# Substitutions in a nanobody designed against a trypanosomatid trafficking protein

The target is a subunit of the trafficking protein particle complex from Trypanosomatidae.

Target sequence: MTLYSIYVFNRYGDTIYTKQWKRTSAVQHGEDGLVAGFVYTLQHISSQLSSTQAGGLRAVHTPLYKVHYLETMTGYRVALFTDKAMSTALVQVALTELLKDVFIRTVTKNPSYRHEKGMLITGTEFEEAMEALFRQKKLLT

The binder is a nanobody of 115 residues, with three variable loops (CDR1, CDR2 and CDR3) on a supporting framework.

Starting sequence: QLQLVESGGGLVQAGGSMRLSCAASRNIINYLMGWHRQAPGKQRELVAKIFFGKTSYADSVKGRFTISRDNTKNTVYLQMNSLKVEDTAVYYCAAEDPETFELYWGQGTQVTVSS

The two are predicted to dock like this:
């Protein structure tokens, strides 16, 4: 079970954080801006297939990898790219805690962070807490 | 986990016909099934979808394309008639589990329509 990469987006569609643990040709999509467009396309496809709102999407299974997805009510979104063996249920718990605990205490409650277009997550606090959470959940060694 | 494998693509002349198949690794009766396509430099778009015999089509393909499925073979089809050059794309089969909100799709099959 392997983590490949994570992308965090704000409600404006900006990639505000990314981390690559392992690169593989299986998840190569070119430039990082194309990854944001790809993730948006996956949400749109789920919405077109189902009458359910796009915010309900949990995972996308491809022949070579899995994309785990979660969106907050404030429009922040996370996409976690993993191998196919990664448990969807376990990852959904971890992503929920990431957005409802780690993100809030390291980003939302950071007085230097403004929730506006183009505002990136900077410093090491979010990444360190995220990786600690993922190690606790045994997603990361 | 559900695996989807598309087949039947290739080169066809404008005005011709082609049938795509999507073989599923398990029973698909309860899945929302669809065909999407992605032309070079464009975003992937829904072409057709089917759920329990209820079908829907993109306006650009209505009257020319027909989605169907054979649940005994775990297979979904896209019959494409009166093909146009603008139908050239990679065609992807997709399935959504309506209980878990998980999307599955295959690697795609290339359709090239020559004038």

The site on the target centres on a helix bearing Ile45, Ser46, Gln48 and Leu49, a strand running from Ala59 to His61, and the loop between them. Thr88 joins it from another helix. Numbering is sequential along each chain and follows no antibody convention.

All structures and outcomes here are computed, with nothing measured in a laboratory. Each variant is made from the running best, initially the starting design, and compared with it.

## 1. Lys49Leu + Phe101Tyr

At first look, Lys49Leu + Phe101Tyr seems to hurt predicted binding. In CDR2, Lys49 hydrogen-bonds to the backbone of target Gln48, which a leucine side chain cannot do. In CDR3, Phe101 rests on target Thr52 and Gly56, where tyrosine must fit an extra hydroxyl. The variant cannot be placed reliably on the target, and either substitution could be responsible.

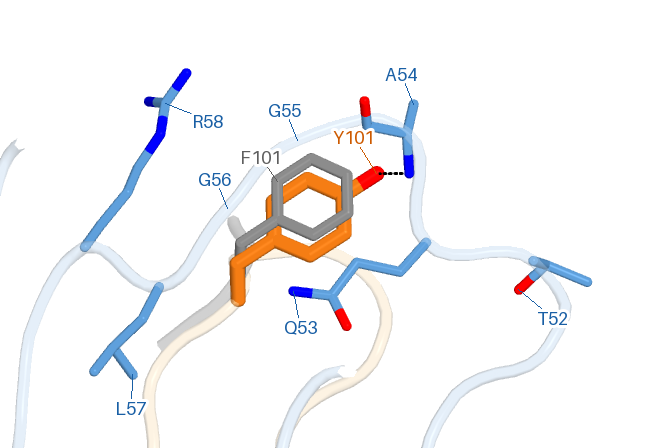
Phe101Tyr beside target residues Thr52 to Arg58, with the old side chain gray, the new one orange and the target's residues blue. Dashes in these pictures mark polar contacts in a single prediction; a bond that most other predictions lack is treated as absent in the text.

## 2. Gly34Tyr

Gly34Tyr, compared with the running best, is predicted to reduce affinity. Gly34 of CDR1 only grazes target Leu49. The tyrosine's position is uncertain, but a plausible inference is that this spot lacks room for a large ring.

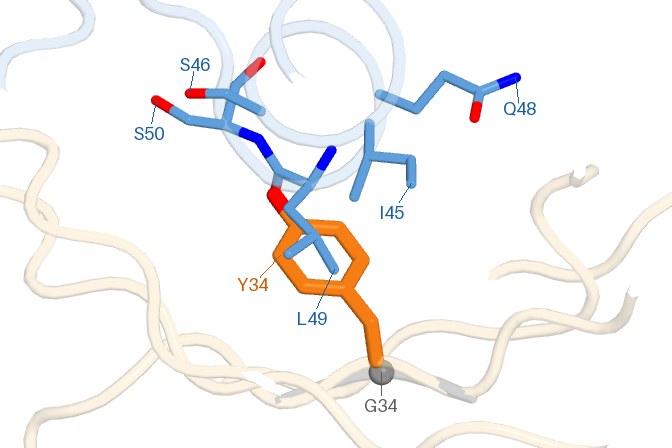
Gly34Tyr overlaid on the earlier design's pose, with target Ile45, Gln48 and Leu49.

## 3. Leu32Glu + Glu102Asn

Modelling suggests that with Leu32Glu + Glu102Asn the binder loses affinity. Leu32 of CDR1 lies against target Leu49 and Ser50, while Glu102 of CDR3 touches target Ala59 and hydrogen-bonds to Thr88. The new contacts are unresolved. A charge beside the target's leucine may be costly, and the shorter asparagine may not reach its threonine.

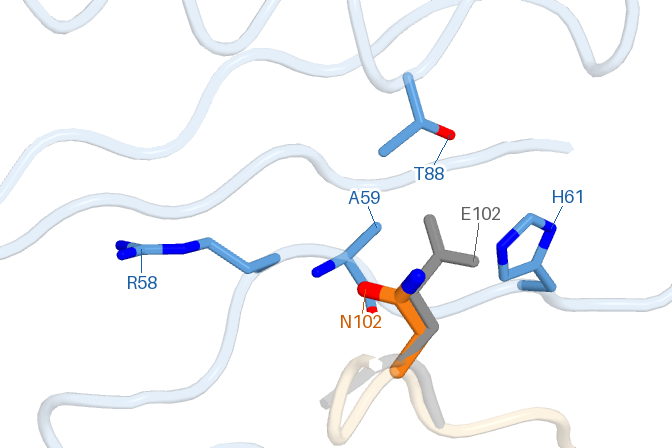
Glu102Asn overlaid on the earlier pose, with target Ala59, His61 and Thr88.

## 4. Thr100Gly + Tyr104Asp

Consider Thr100Gly + Tyr104Asp, both in CDR3. The pair weakens modelled binding and yields no dependable structure of the complex. Thr100 only brushes target Arg58, whereas Tyr104 leans on target His61. Aspartate gives up that aromatic surface, and glycine may also loosen the loop.

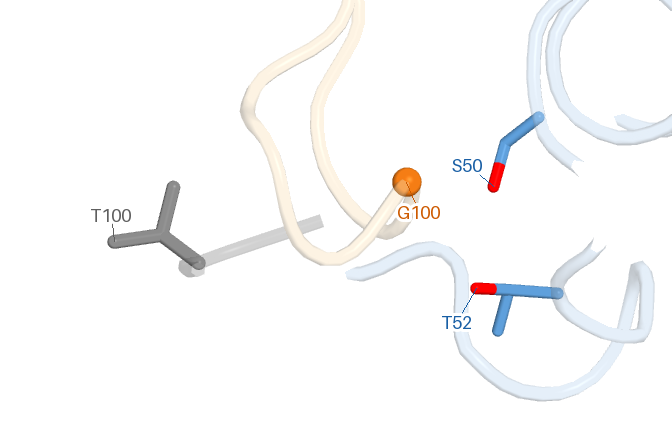
Thr100Gly overlaid on the earlier pose, with target Ser50 and Thr52.

## 5. Glu96Pro + Glu102Leu

A quick assessment of Glu96Pro + Glu102Leu points to poorer predicted binding. Both CDR3 glutamates make hydrogen bonds, Glu96 to target Ser46 and Glu102 to target Thr88. Neither new side chain can do so, and proline also restricts the backbone, although no reliable geometry is available to show which matters.

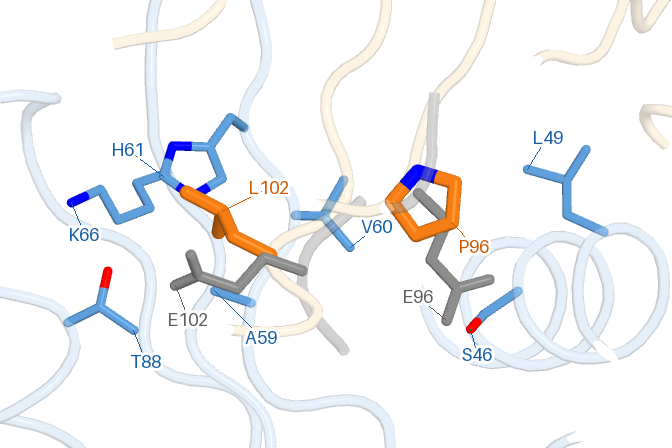
Glu96Pro + Glu102Leu overlaid on the earlier pose, with target Ser46, Leu49, His61 and Thr88.

## 6. Tyr104Arg

Tyr104Arg, set against the running best, is expected to lower affinity. As a single substitution, it isolates the position that meets target His61. Arginine's placement is unclear, but a flexible, charged chain probably partners the histidine less well than a flat aromatic ring does.

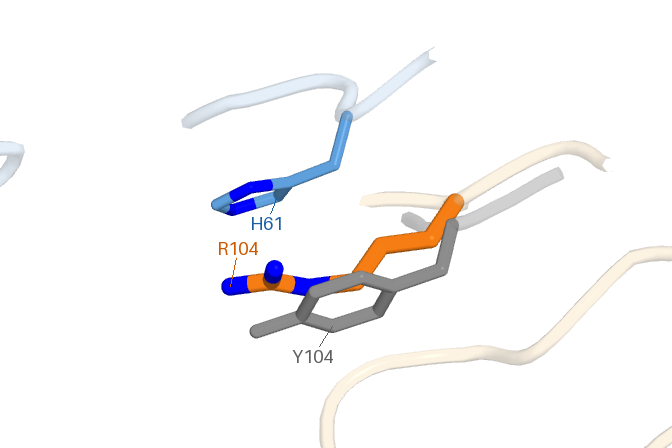
Tyr104Arg overlaid on the earlier pose, with target His61.

## 7. Leu32Asp + Phe101Ser

The calculation suggests that upon Leu32Asp + Phe101Ser the binder loses affinity. Aspartate replaces a nonpolar contact to target Leu49 with a charge, and serine offers far less surface than phenylalanine to target Thr52 and Gly56. Either could explain the loss, and the variant's bound arrangement remains uncertain.

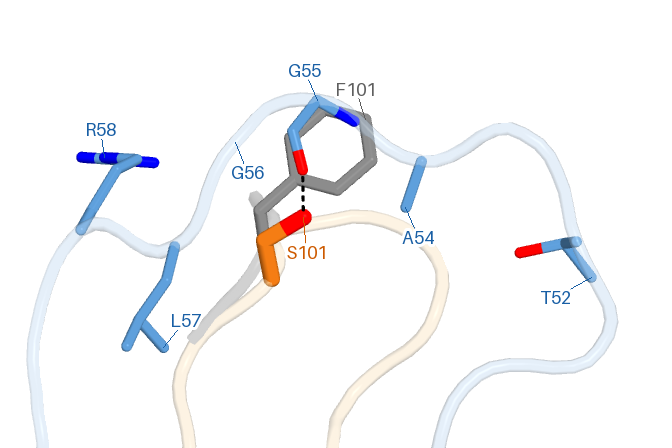
Phe101Ser with target Thr52, Gly56, Leu57 and Arg58.

## 8. Thr100Ile + Tyr104Asp

Take Thr100Ile + Tyr104Asp. This pair hurts predicted binding, and its contacts cannot be assigned. Asp104 has now fared poorly alongside both a small and a bulky residue at binder position 100. That casts suspicion on losing the ring beside target His61, though the aspartate is not tested alone.

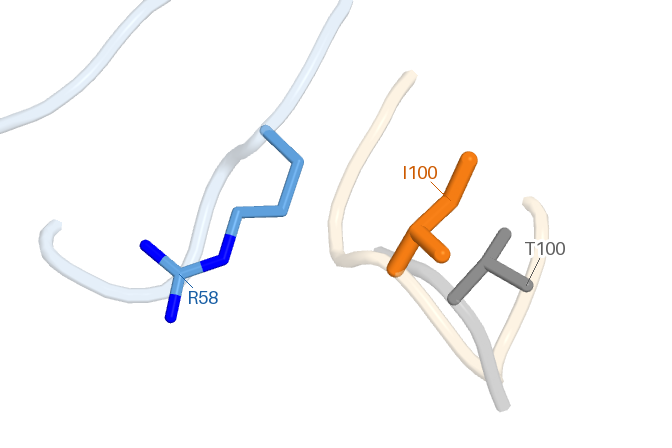
Thr100Ile overlaid on the earlier pose, with target Arg58.

## 9. Leu103Tyr + Tyr104Glu

On a first pass, Leu103Tyr + Tyr104Glu appears to impair computed binding. Leu103 of CDR3 does two jobs: its side chain nestles against target Ile45 and Val60, and its backbone hydrogen-bonds to target Ala59 and His61. No trustworthy fit emerges for the variant. Tyrosine may crowd this space, while glutamate removes the neighbouring ring.

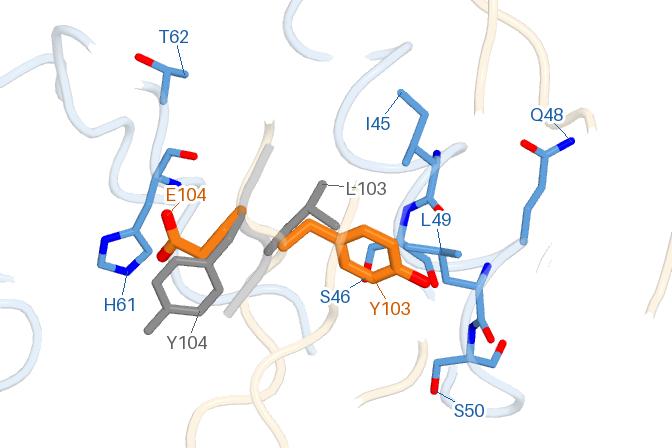
Leu103Tyr + Tyr104Glu overlaid on the earlier pose, with target Ile45, Leu49 and His61.

## 10. Leu103Ile + Tyr104Phe

Leu103Ile + Tyr104Phe, relative to the running best, is predicted to reduce affinity. Both substitutions are conservative: one moves a branch point near target Ile45 and Val60, and the other removes a hydroxyl near target His61. The old contacts do not clearly explain the loss, and the new ones are undetermined.

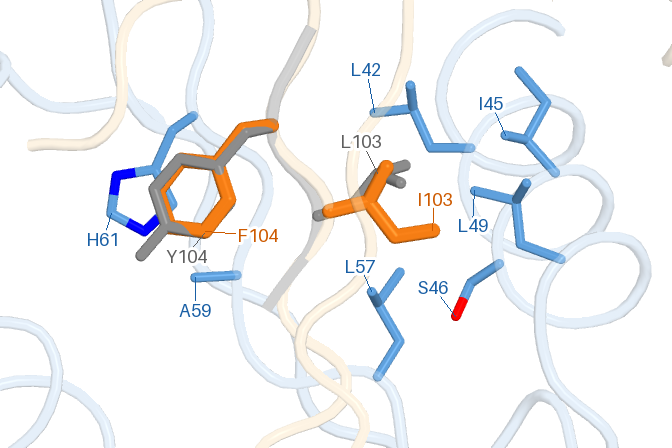
Leu103Ile + Tyr104Phe overlaid on the earlier pose, with target Leu42, Ile45, Ala59 and His61.

## 11. Glu102Ile

Modelling indicates that with Glu102Ile the binder's affinity falls. Isoleucine is not placed with confidence, but its side chain cannot reproduce the hydrogen bond to target Thr88. This single substitution suggests that a long polar side chain suits the position better than a branched hydrocarbon.

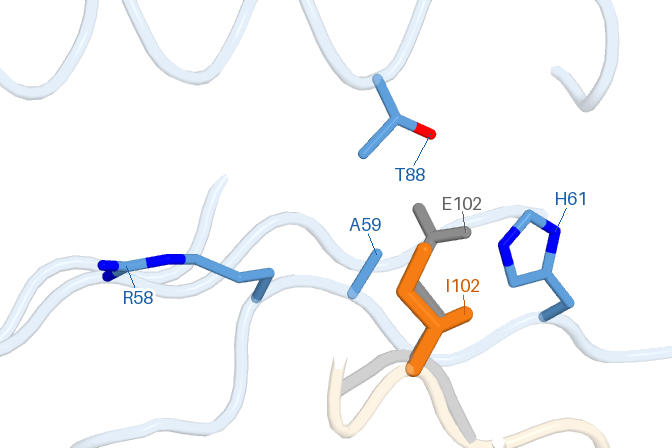
Glu102Ile overlaid on the earlier pose, with target Ala59, His61 and Thr88.

## 12. Tyr104Thr

Now consider Tyr104Thr. It weakens predicted binding and leaves the complex poorly defined. Threonine keeps a hydroxyl but has no ring to lay against target His61. Together with Tyr104Arg, this suggests that neither a hydroxyl nor length alone replaces tyrosine.

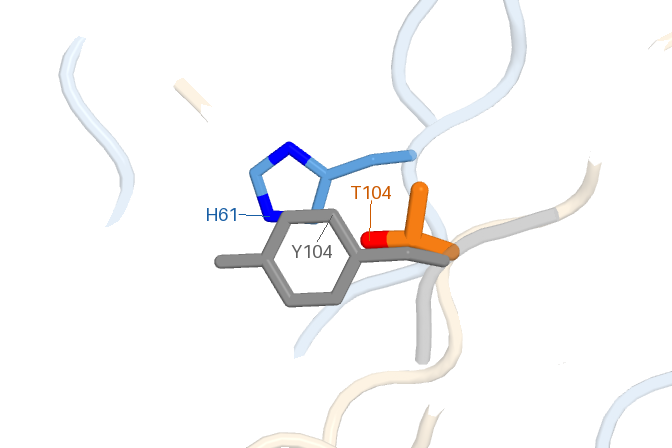
Tyr104Thr overlaid on the earlier pose, with target His61.

## 13. Glu102Leu + Leu103Pro

In brief, Glu102Leu + Leu103Pro seems to harm modelled binding. Proline lacks the amide hydrogen needed to maintain Leu103's full backbone pairing with target Ala59 and His61. Leucine at 102 also forfeits the hydrogen bond to target Thr88. Without a reliable structure, both explanations remain inferences.

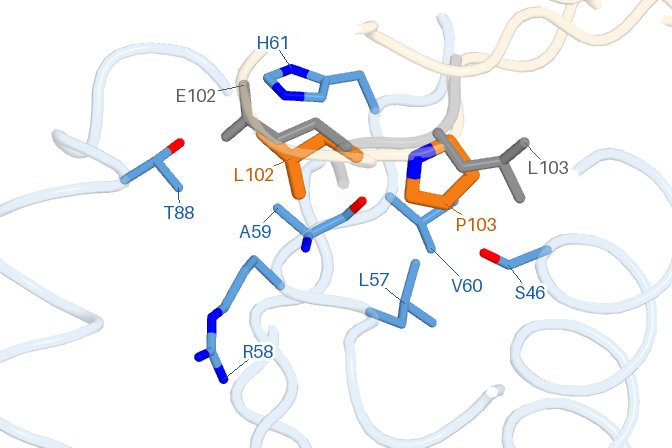
Glu102Leu + Leu103Pro overlaid on the earlier pose, with target Ala59, Val60, His61 and Thr88.

## 14. Glu96Lys + Leu103Asn

Glu96Lys + Leu103Asn, compared with the running best, is computed to lower affinity. Lysine reverses the charge beside target Ser46, and asparagine brings a polar amide to the position facing nonpolar target Ile45 and Val60. Either may be unfavorable, though their contacts are unknown. The starting design remains the running best.

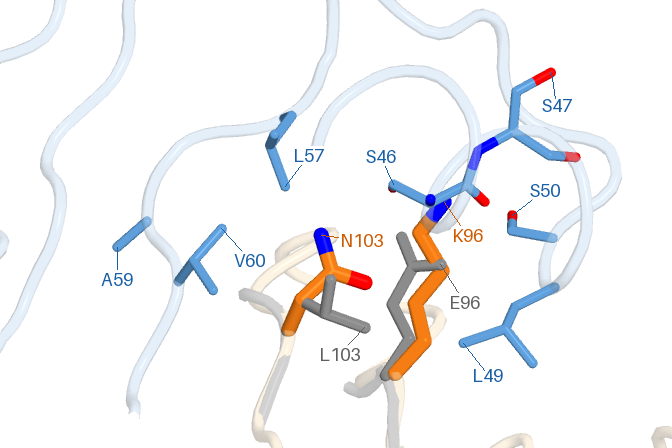
Glu96Lys + Leu103Asn overlaid on the earlier pose, with target Ser46, Leu49 and Val60.

## 15. Phe101Lys

Modelling suggests that upon Phe101Lys the binder gains affinity. Lysine keeps phenylalanine's contacts with target Thr52 and Gly56 and its backbone hydrogen bond to target Arg58, and adds a contact with target Leu57. Its long, flexible chain may follow this loop better than a rigid ring.

Elsewhere, binder Glu102 gains contact with target His61. Binder His36 loses touch with target Leu49, binder Trp105 leaves target Phe38, and binder Glu96 gives up its hydrogen bond to target Ser46. A favorable prediction can therefore coexist with lost contacts. Lys101 is carried forward.

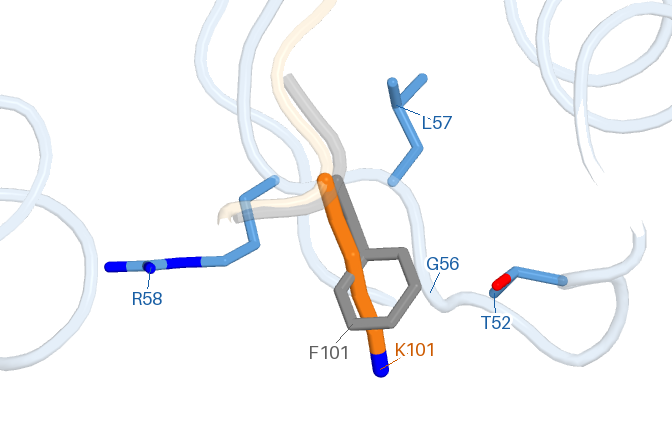
Phe101Lys with target Thr52, Gly56, Leu57 and Arg58.

## 16. Leu32Phe + Glu102Gln

Turn to Leu32Phe + Glu102Gln. The pair greatly weakens predicted binding, and no credible bound arrangement results. In the running best, Glu102 hydrogen-bonds to target His61 and Thr88, and glutamine retains its length without its charge. Phenylalanine adds bulk where Leu32 meets target Leu49 and Ser50. Lost charge, crowding or both could be responsible, and neither substitution is kept.

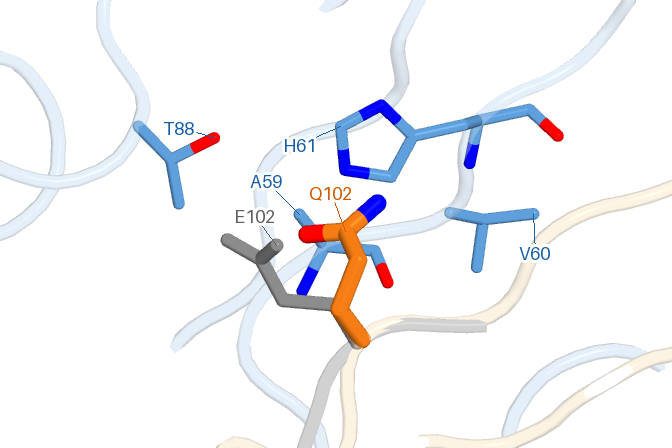
Glu102Gln overlaid on the earlier pose, with target Ala59, His61 and Thr88.

## 17. Phe51Tyr + Phe52Arg

At first look, Phe51Tyr + Phe52Arg seems to help predicted binding. The substitutions make CDR2 more polar, but neither position touches the target consistently before or after. Binder Glu102 even loses its hydrogen bond to target Thr88, so the contacts do not explain the gain. Both substitutions join Lys101 in the running best.

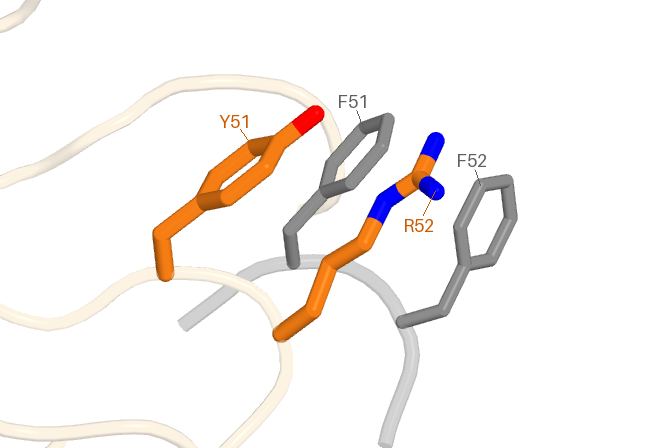
Phe51Tyr + Phe52Arg, with no target residue close enough to be drawn.

## 18. Leu32Gly + Glu96Phe

Leu32Gly + Glu96Phe, compared with the running best, is predicted to enhance affinity. By this stage Glu96 only skims target Ile45 and Leu49, whereas Phe96 settles against target Ser46, Leu49 and Ser50. Meanwhile, Gly32 gives up most of leucine's contact with target Leu49.

One interpretation is that the ring takes over covering this hydrophobic residue while glycine makes room, but neither substitution is tested alone. Binder Tyr51 also comes to rest on target Ser51, and binder Trp105 loses contact with target Val60. Both substitutions are kept.

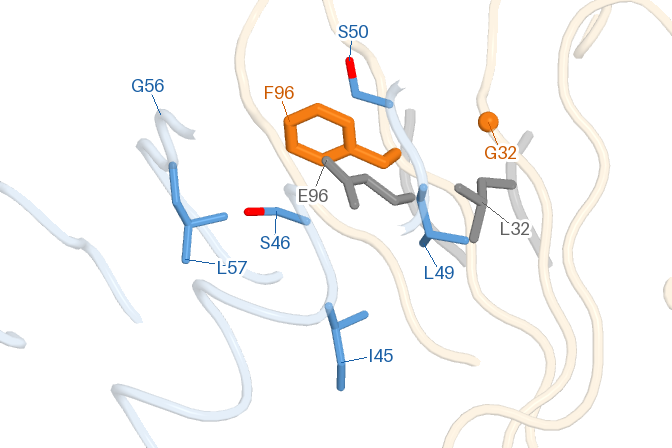
Leu32Gly + Glu96Phe with target Ile45, Ser46, Leu49 and Ser50.

## The resulting design

The best design overall carries Leu32Gly + Phe51Tyr + Phe52Arg + Glu96Phe + Phe101Lys. Its predicted binding is far better than that of the starting design, although confidence in the modelled interface is only moderate.

Final sequence: QLQLVESGGGLVQAGGSMRLSCAASRNIINYGMGWHRQAPGKQRELVAKIYRGKTSYADSVKGRFTISRDNTKNTVYLQMNSLKVEDTAVYYCAAFDPETKELYWGQGTQVTVSS

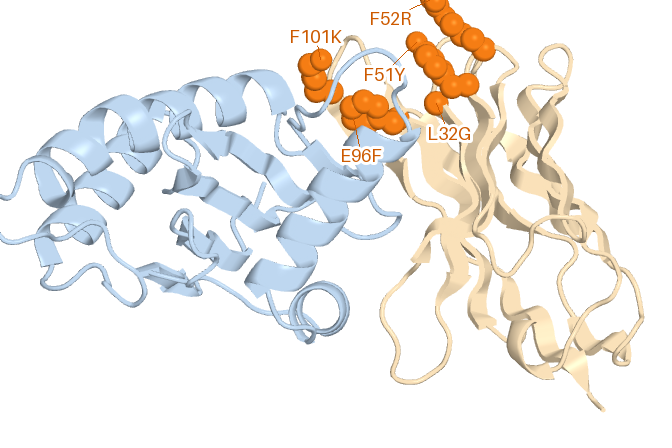
The whole final complex, with the target pale blue, the binder pale orange and the side chains that differ from the start as orange spheres.

## What this target wants from a binder

The predictions favor a binder that pairs its backbone with target Arg58, Ala59 and His61, here through Lys101, Leu103 and Trp105 respectively. Along this binder segment they favor flexible lysine at 101, glutamate at 102 beside target His61 and Thr88, leucine at 103 against target Ile45 and Val60, and tyrosine at 104 against target His61.

On the target helix, the favored arrangement covers Leu49 with a ring from binder position 96, accompanied by glycine at 32. Binder His36 and Trp105 cover target Ile45, while binder Leu46 and Lys49 meet target Gln48, though none of these four is varied alone. Binder Tyr51 and Arg52 are favored as a pair, for reasons that remain unclear.

The clearest things to avoid in the binder come from single substitutions: tyrosine at 34, isoleucine at 102, and arginine or threonine at 104. Paired substitutions argue more tentatively against acidic or aromatic residues at 32 and against replacing Leu103, even with a close chemical relative.